# Fitting a helical minibinder to a Thermoplasma FeS cluster biogenesis protein

The surface covered by this binder had two main features: a strand with exposed backbone and hydrophobic side chains, and a neighbouring helix bearing a tyrosine and an arginine. Both belonged to an FeS cluster biogenesis domain-containing protein from Thermoplasma. The 72-residue minibinder set its helix 1 against the strand and its helix 3 against the target helix.

Target sequence: MSSMSWIEVRVGSGNIMVDEDLVSEVRNQYIVLRTRMENGPCQDGMCQIIRQLDVSIEDQASDGMLFFGDQDIRIAMDGQTYRSINKGREIVKIRRGRSGLQVSGFTYVT

Starting binder: SEKEREREIKERKKEGVRLFNALRKAKEPGEIRNIARQIEEFVKENREKGFEELSLLLEILEEAVENAKENQ

In silico complex, binder last:
Amino acid sequence: MSSMSWIEVRVGSGNIMVDEDLVSEVRNQYIVLRTRMENGPCQDGMCQIIRQLDVSIEDQASDGMLFFGDQDIRIAMDGQTYRSINKGREIVKIRRGRSGLQVSGFTYVT
Amino acid sequence: SEKEREREIKERKKEGVRLFNALRKAKEPGEIRNIARQIEEFVKENREKGFEELSLLLEILEEAVENAKENQ
């Protein structure tokens, strides 16, 4: 049985679940989500494209980012990340990991 | 010129993001309605321009206005 509590942040038609324990850690800061695209396996000049989500805590968000959440949890992301989350079928979850923030529910291969 | 087109698109993207974030921050119903109207005008004008590079942002803005109207 998990004892975790989640704060739900509406992101368009989708939601991001944030571990409630993060509220005090990210107070007055932003949880910034960025999509990183990497080449996967390549064969004969054709490579898979793997889409991954990076998460960080930052004092400011860049000018080109969309904002979500409220005074407790603030999330920033670009439009492409926003659309990927809205069109995804899994719920994105964010929690504190051992070496940084940890994200689940977001992995796409195009 | 192609560089002038690219600069125009960049400036229009900045304005659209600014409007989206202003709508998200707005607390008062009158302020929300005013910003929503500005977004509707922005979307109309920029759809007439026909820049493909704006289409995702315009979709996002339309959705934000619809959500704001439903919450009023």

All structures and effects described here came from computation, not from experiment. Each mutant was built on, and compared with, the best design so far, called the template.

## The hydrophobic centre

The first mutant carried Leu56→His in helix 3, where the leucine had rested against target Gly79, Gln80 and Arg83. Computed binding went down sharply, and no reliable complex could be modelled. A rigid, polar ring was probably a poor substitute for leucine's hydrocarbon surface.

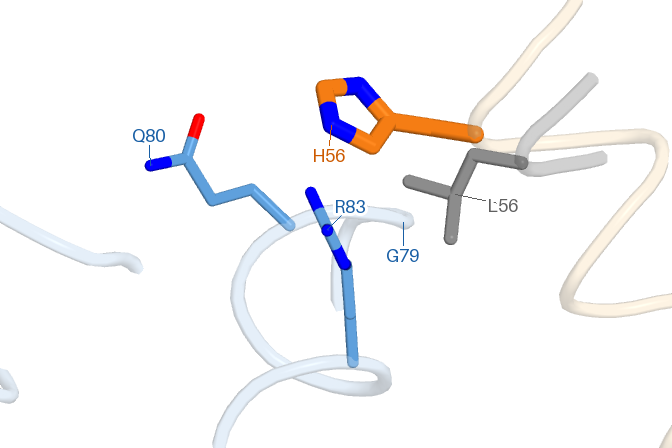
Leu56→His beside target Gly79, Gln80 and Arg83, with the old side chain gray, the new one orange and target residues blue. Each close-up shows one of several predicted models, with close polar atoms joined by dashes; only those that persist from model to model count as bonds in the text.

Phe20→Met replaced a helix 1 ring that lay on target Leu66 and Phe68. This mutant was predicted to bind far worse, and its position on the target was uncertain. Methionine is hydrophobic too, which suggested that the ring's flat shape mattered.

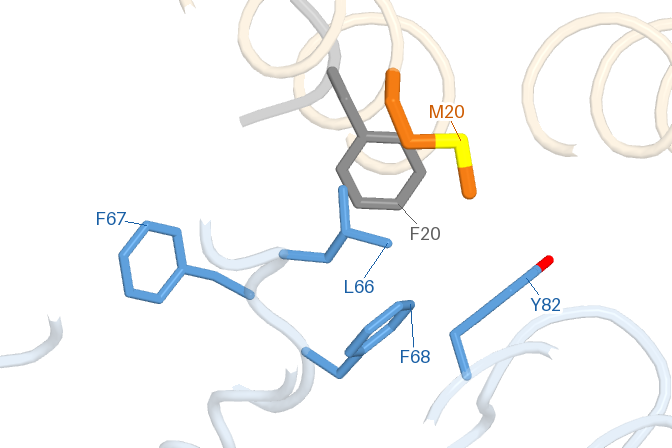
Phe20→Met with target Leu66, Phe67, Phe68 and Tyr82.

## Around the target's arginine and strand backbone

Glu48→Lys, Glu59→Gln and Asn67→Leu came together. Binder Glu59 had formed a salt bridge with target Arg83, while the other two had no consistent partner on the target. The combination was predicted to be advantageous and became the template. Gln59 hydrogen-bonded to Arg83, Leu67 settled against target Gly12, and Lys48 stayed out of the interface. The added packing may have helped, but no change was tested alone.

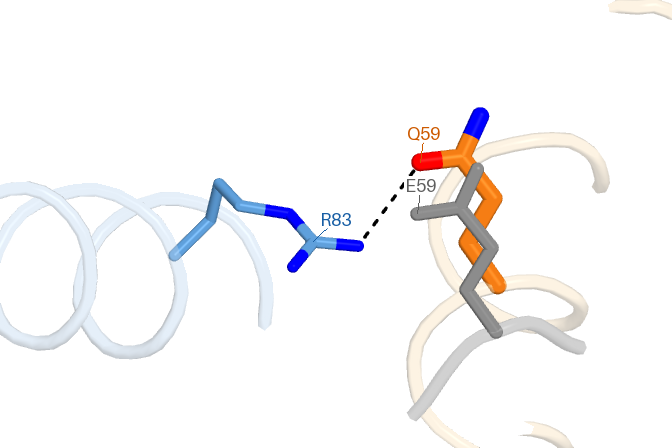
Glu59→Gln next to target Arg83.

The next mutant combined Lys14→His, Asn21→Phe and Leu56→His. Lys14 had grazed target Asp63, Asn21 had hydrogen-bonded to the backbone of target Met65 and Phe67, and Leu56 had leaned on the target helix. The set was predicted to be very damaging and gave no dependable complex. Phenylalanine's side chain cannot make asparagine's hydrogen bonds, though His56 alone might have explained the loss.

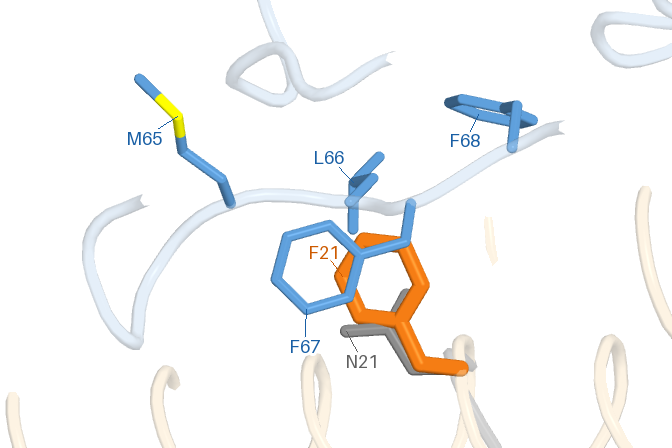
Asn21→Phe overlaid on the template's pose, near target Met65, Leu66, Phe67 and Phe68.

Val17→Glu, Phe20→Ile and Glu63→Asp involved both contact helices. On the target, the valine had touched Gly64 and Leu66, the phenylalanine had met Leu66, Phe68 and Tyr82, and the glutamate had paired with Arg83. Computed binding fell steeply, leaving no clear binding mode. A charge in a hydrophobic contact, a missing ring and a shorter acid were all plausible causes.

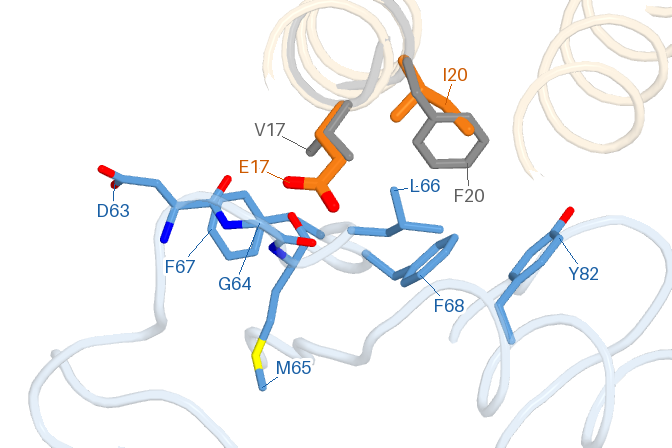
Val17→Glu and Phe20→Ile on the template's pose, with target Asp63 through Phe68 and Tyr82.

Leu56→Glu put an acid where leucine had contacted target Gly79, Gln80 and Arg83. The mutant was predicted to bind worse. Glu56 only skimmed those residues and formed no salt bridge with Arg83, although binder Ile60 gained a contact with that arginine. As with histidine, a polar group seemed unable to replace nonpolar packing.

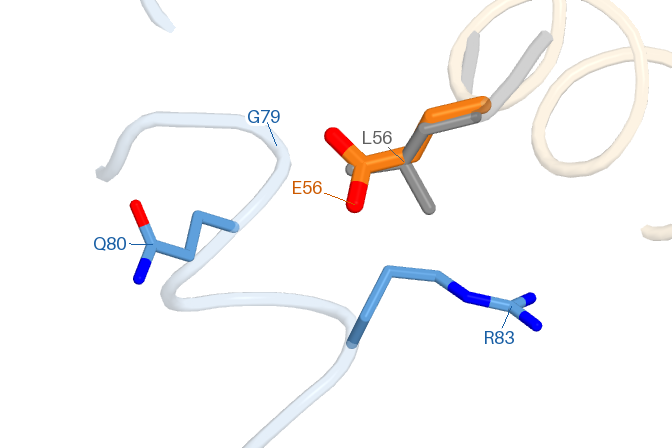
Leu56→Glu facing target Gly79, Gln80 and Arg83.

Glu63→Asn exchanged the salt-bridge partner of target Arg83 for a shorter, neutral residue. Computed binding went far down, and the binder could not be placed reliably. With binder position 59 already neutral, the change had removed the only remaining salt bridge to this arginine, a likely reason for the drop.

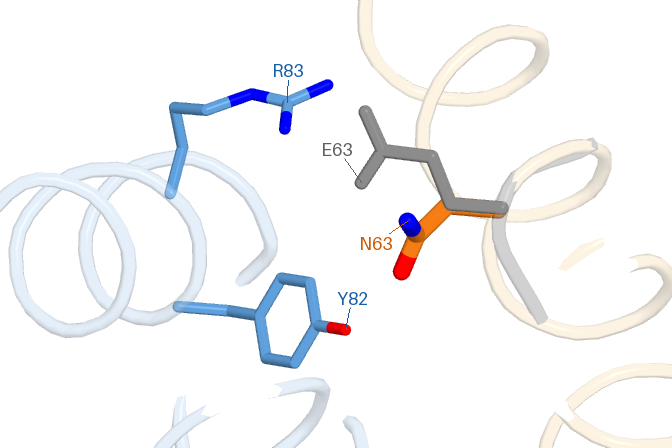
Glu63→Asn superimposed on the template's pose, beside target Tyr82 and Arg83.

Phe20→Val, Leu56→His and Leu67→Ser altered residues that had covered the target's Leu66–Phe68–Tyr82 patch, its helix and its Gly12, respectively. Together they were predicted to be severely damaging. No trustworthy complex emerged, presumably because hydrophobic surface had been stripped from across the interface.

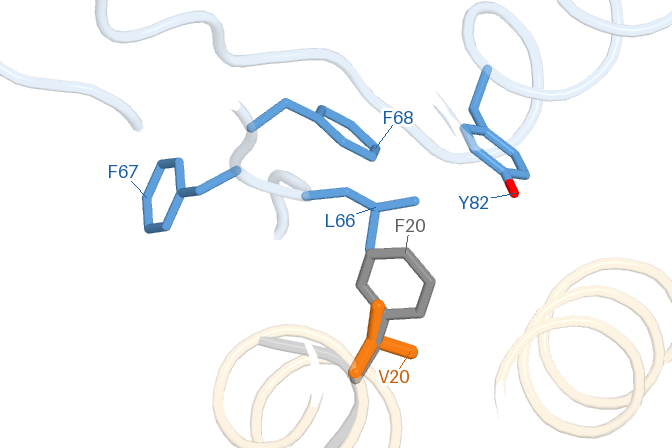
Phe20→Val on the template's pose, among target Leu66, Phe67, Phe68 and Tyr82.

## The loop before the strand and the face of the helix

Lys14→Leu changed a residue that had only brushed Asp63 in a target loop. Computed binding went up greatly, and this mutant became the template. Leu14 sat snugly against Asp63. Lysine might look the natural partner for an aspartate, but it had formed no salt bridge, and the less flexible leucine probably offered steadier packing.

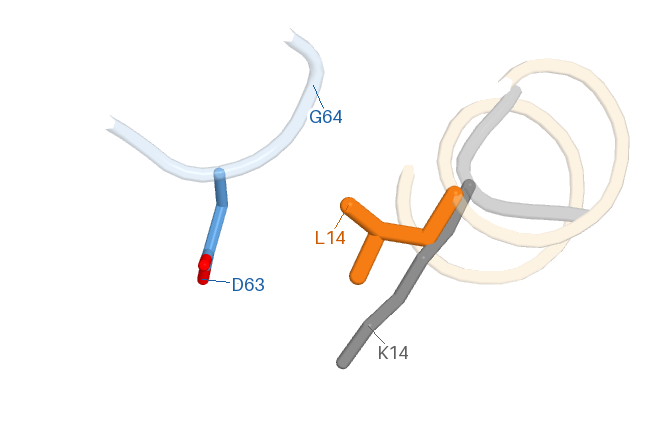
Lys14→Leu alongside target Asp63 and Gly64.

Ile60→Phe enlarged a side chain nestled against target Gly79 and Tyr82. The mutant was predicted to bind much worse and had no well-defined placement. Glycine lets a neighbouring helix come close, so there may have been too little room for a ring.

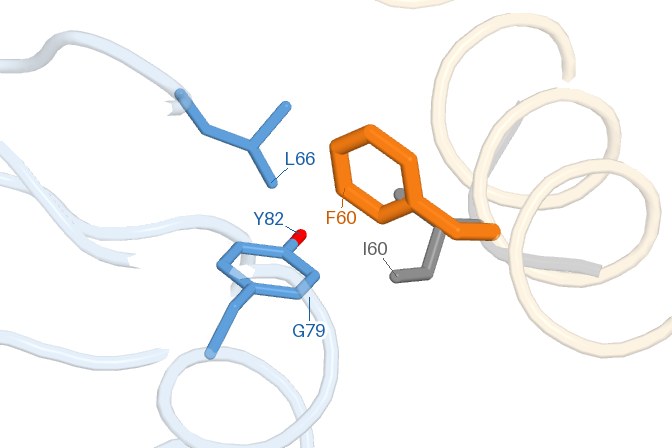
Ile60→Phe overlaid on the template's pose, with target Leu66, Gly79 and Tyr82.

## Along the strand's aromatic residues

Arg24→Gln shortened a residue that had hydrogen-bonded to the backbone of target Phe67 and Gly69 and lain across Phe67 and Phe68. The change was predicted to be advantageous and was carried forward. Gln24 made only glancing contact with the two phenylalanines, so the contacts did not explain the gain.

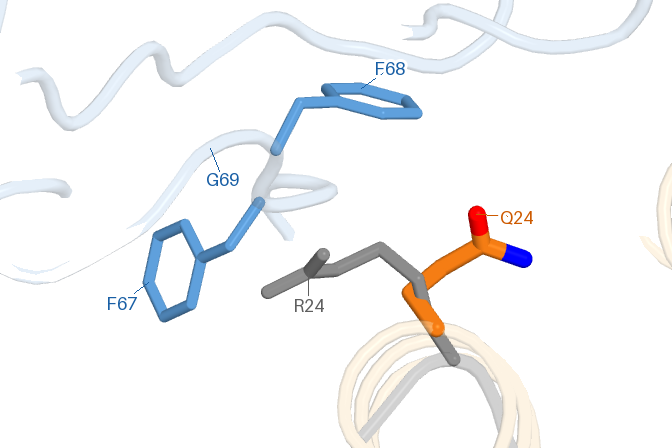
Arg24→Gln near target Phe67, Phe68 and Gly69.

Phe20→Leu swapped the ring on target Leu66 and Phe68 for a branched side chain. Computed binding dropped a long way, and no convincing complex was found. Like methionine, leucine apparently could not reproduce the broad aromatic face.

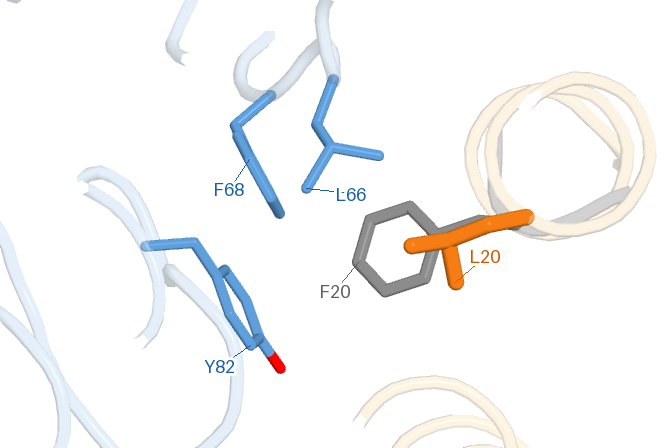
Phe20→Leu with target Leu66, Phe68 and Tyr82.

Gln24→Tyr introduced a ring where glutamine had lightly touched target Phe67 and Phe68. This mutant was predicted to bind better and took over as the template. Tyr24 lay against target Arg10, Phe68 and Gly69 and hydrogen-bonded to the backbone of Arg10 and Gly69, while its own backbone also bonded to Arg10. Tyrosine probably suited this spot because it offered both a ring for packing and a polar tip.

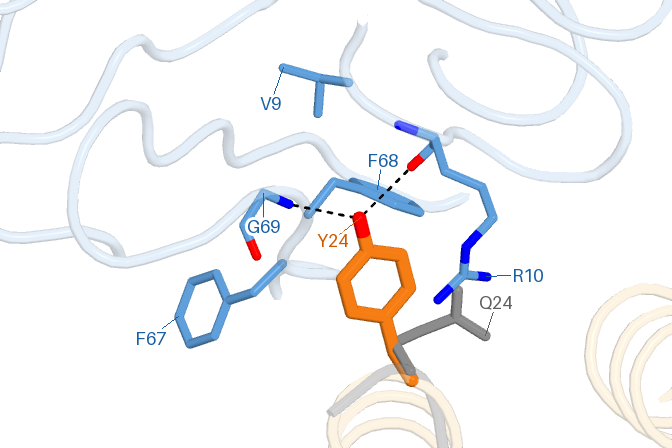
Gln24→Tyr amid target Val9, Arg10, Phe67, Phe68 and Gly69.

Another mutant joined Asn21→His, Tyr24→Leu and Ile60→Pro. Asn21 had held the target strand's backbone, Tyr24 had engaged target Arg10, Phe68 and Gly69, and Ile60 had met target Gly79 and Tyr82. The trio was predicted to be highly damaging, with no reliable bound arrangement. Lost hydrogen bonds could have contributed, as could a proline distorting helix 3.

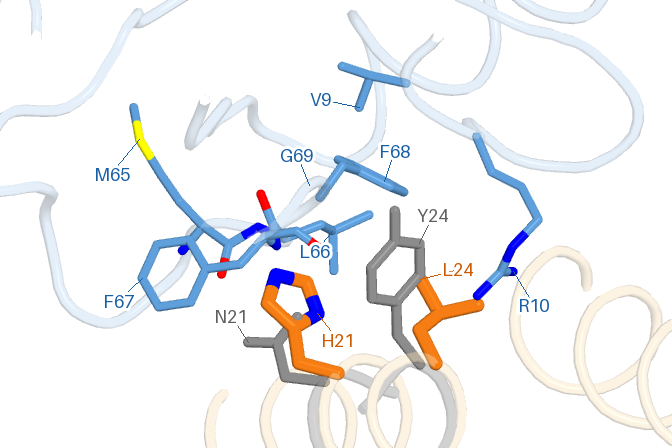
Tyr24→Leu and Asn21→His on the template's pose, with target Val9, Arg10 and Met65 through Gly69.

Phe20→Val, this time alone, shrank the residue touching target Leu66, Phe68 and Tyr82. Computed binding went down heavily, and the model settled on no dependable complex. Valine was probably too short to span the patch, and it is also a weak helix former.

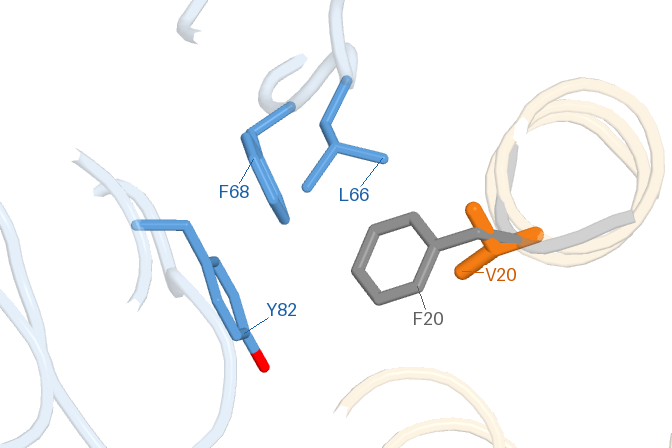
Phe20→Val opposite target Leu66, Phe68 and Tyr82.

Phe20→His, Tyr24→Leu and Leu67→Val were made together. Phe20 had covered the hydrophobic patch, Tyr24 had bonded to target Arg10 and Gly69, and Leu67 had rested on target Gly12 and Ser13. The mutant was predicted to bind far worse. On the target, His20 still reached Leu66 and Phe68 but not Tyr82, Leu24 met only Phe67, and Val67 merely grazed Arg10. Binder Asn21, Leu56 and Ile60 also lost contact with target Leu66, Gln80 and Gly79, respectively. The whole interface appeared to have loosened, and no single change could be blamed.

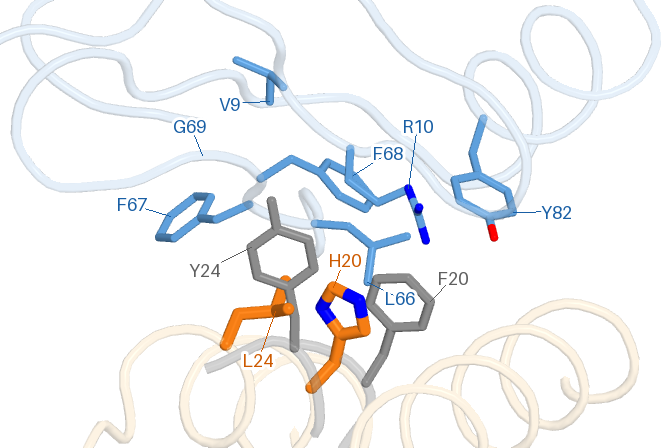
Tyr24→Leu and Phe20→His with target Val9, Arg10, Leu66 through Gly69 and Tyr82.

## The interface as a whole

The best design was the template reached with Gln24→Tyr, and it was predicted to bind far better than the starting binder. It carried Lys14→Leu, Arg24→Tyr (by way of glutamine), Glu48→Lys, Glu59→Gln and Asn67→Leu.

Final binder: SEKEREREIKERKLEGVRLFNALYKAKEPGEIRNIARQIEEFVKENRKKGFEELSLLLQILEEAVELAKENQ

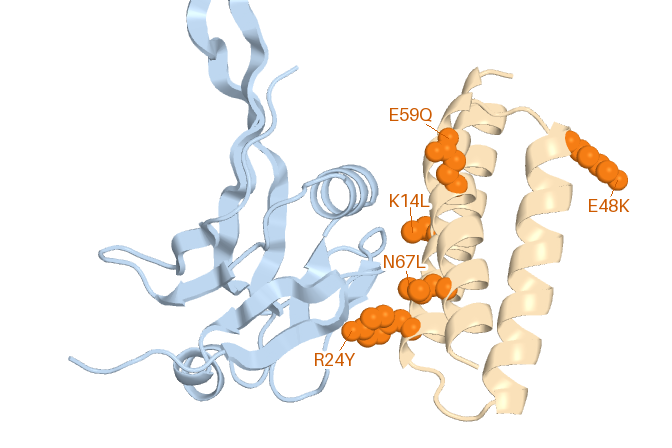
The final complex, with the target pale blue, the binder pale orange and side chains that differ from the start as orange spheres.

On binder helix 1, the predictions favored phenylalanine at position 20, over target Leu66, Phe68 and Tyr82. Around it, they favored leucine at 14 against target Asp63 and tyrosine at 24 for packing and hydrogen bonds near target Arg10 and Gly69. The small hydrophobic Val17 and the backbone-binding Asn21 completed this face, although their replacements were tested only in combinations.

On helix 3, the predictions favored aliphatic side chains at 56 and 60 against the target helix, and glutamate at 63 to pair with target Arg83. Leucine at 67 extended the interface to target Gly12 and Ser13, but its own contribution was never isolated.

They argued against nonaromatic residues at 20, polar or charged ones at 56, a bulky ring at 60 and a short neutral residue at 63. Overall, computed binding was highest when the hydrophobic centre and the Glu63 salt bridge were kept and closer packing was added at the edges.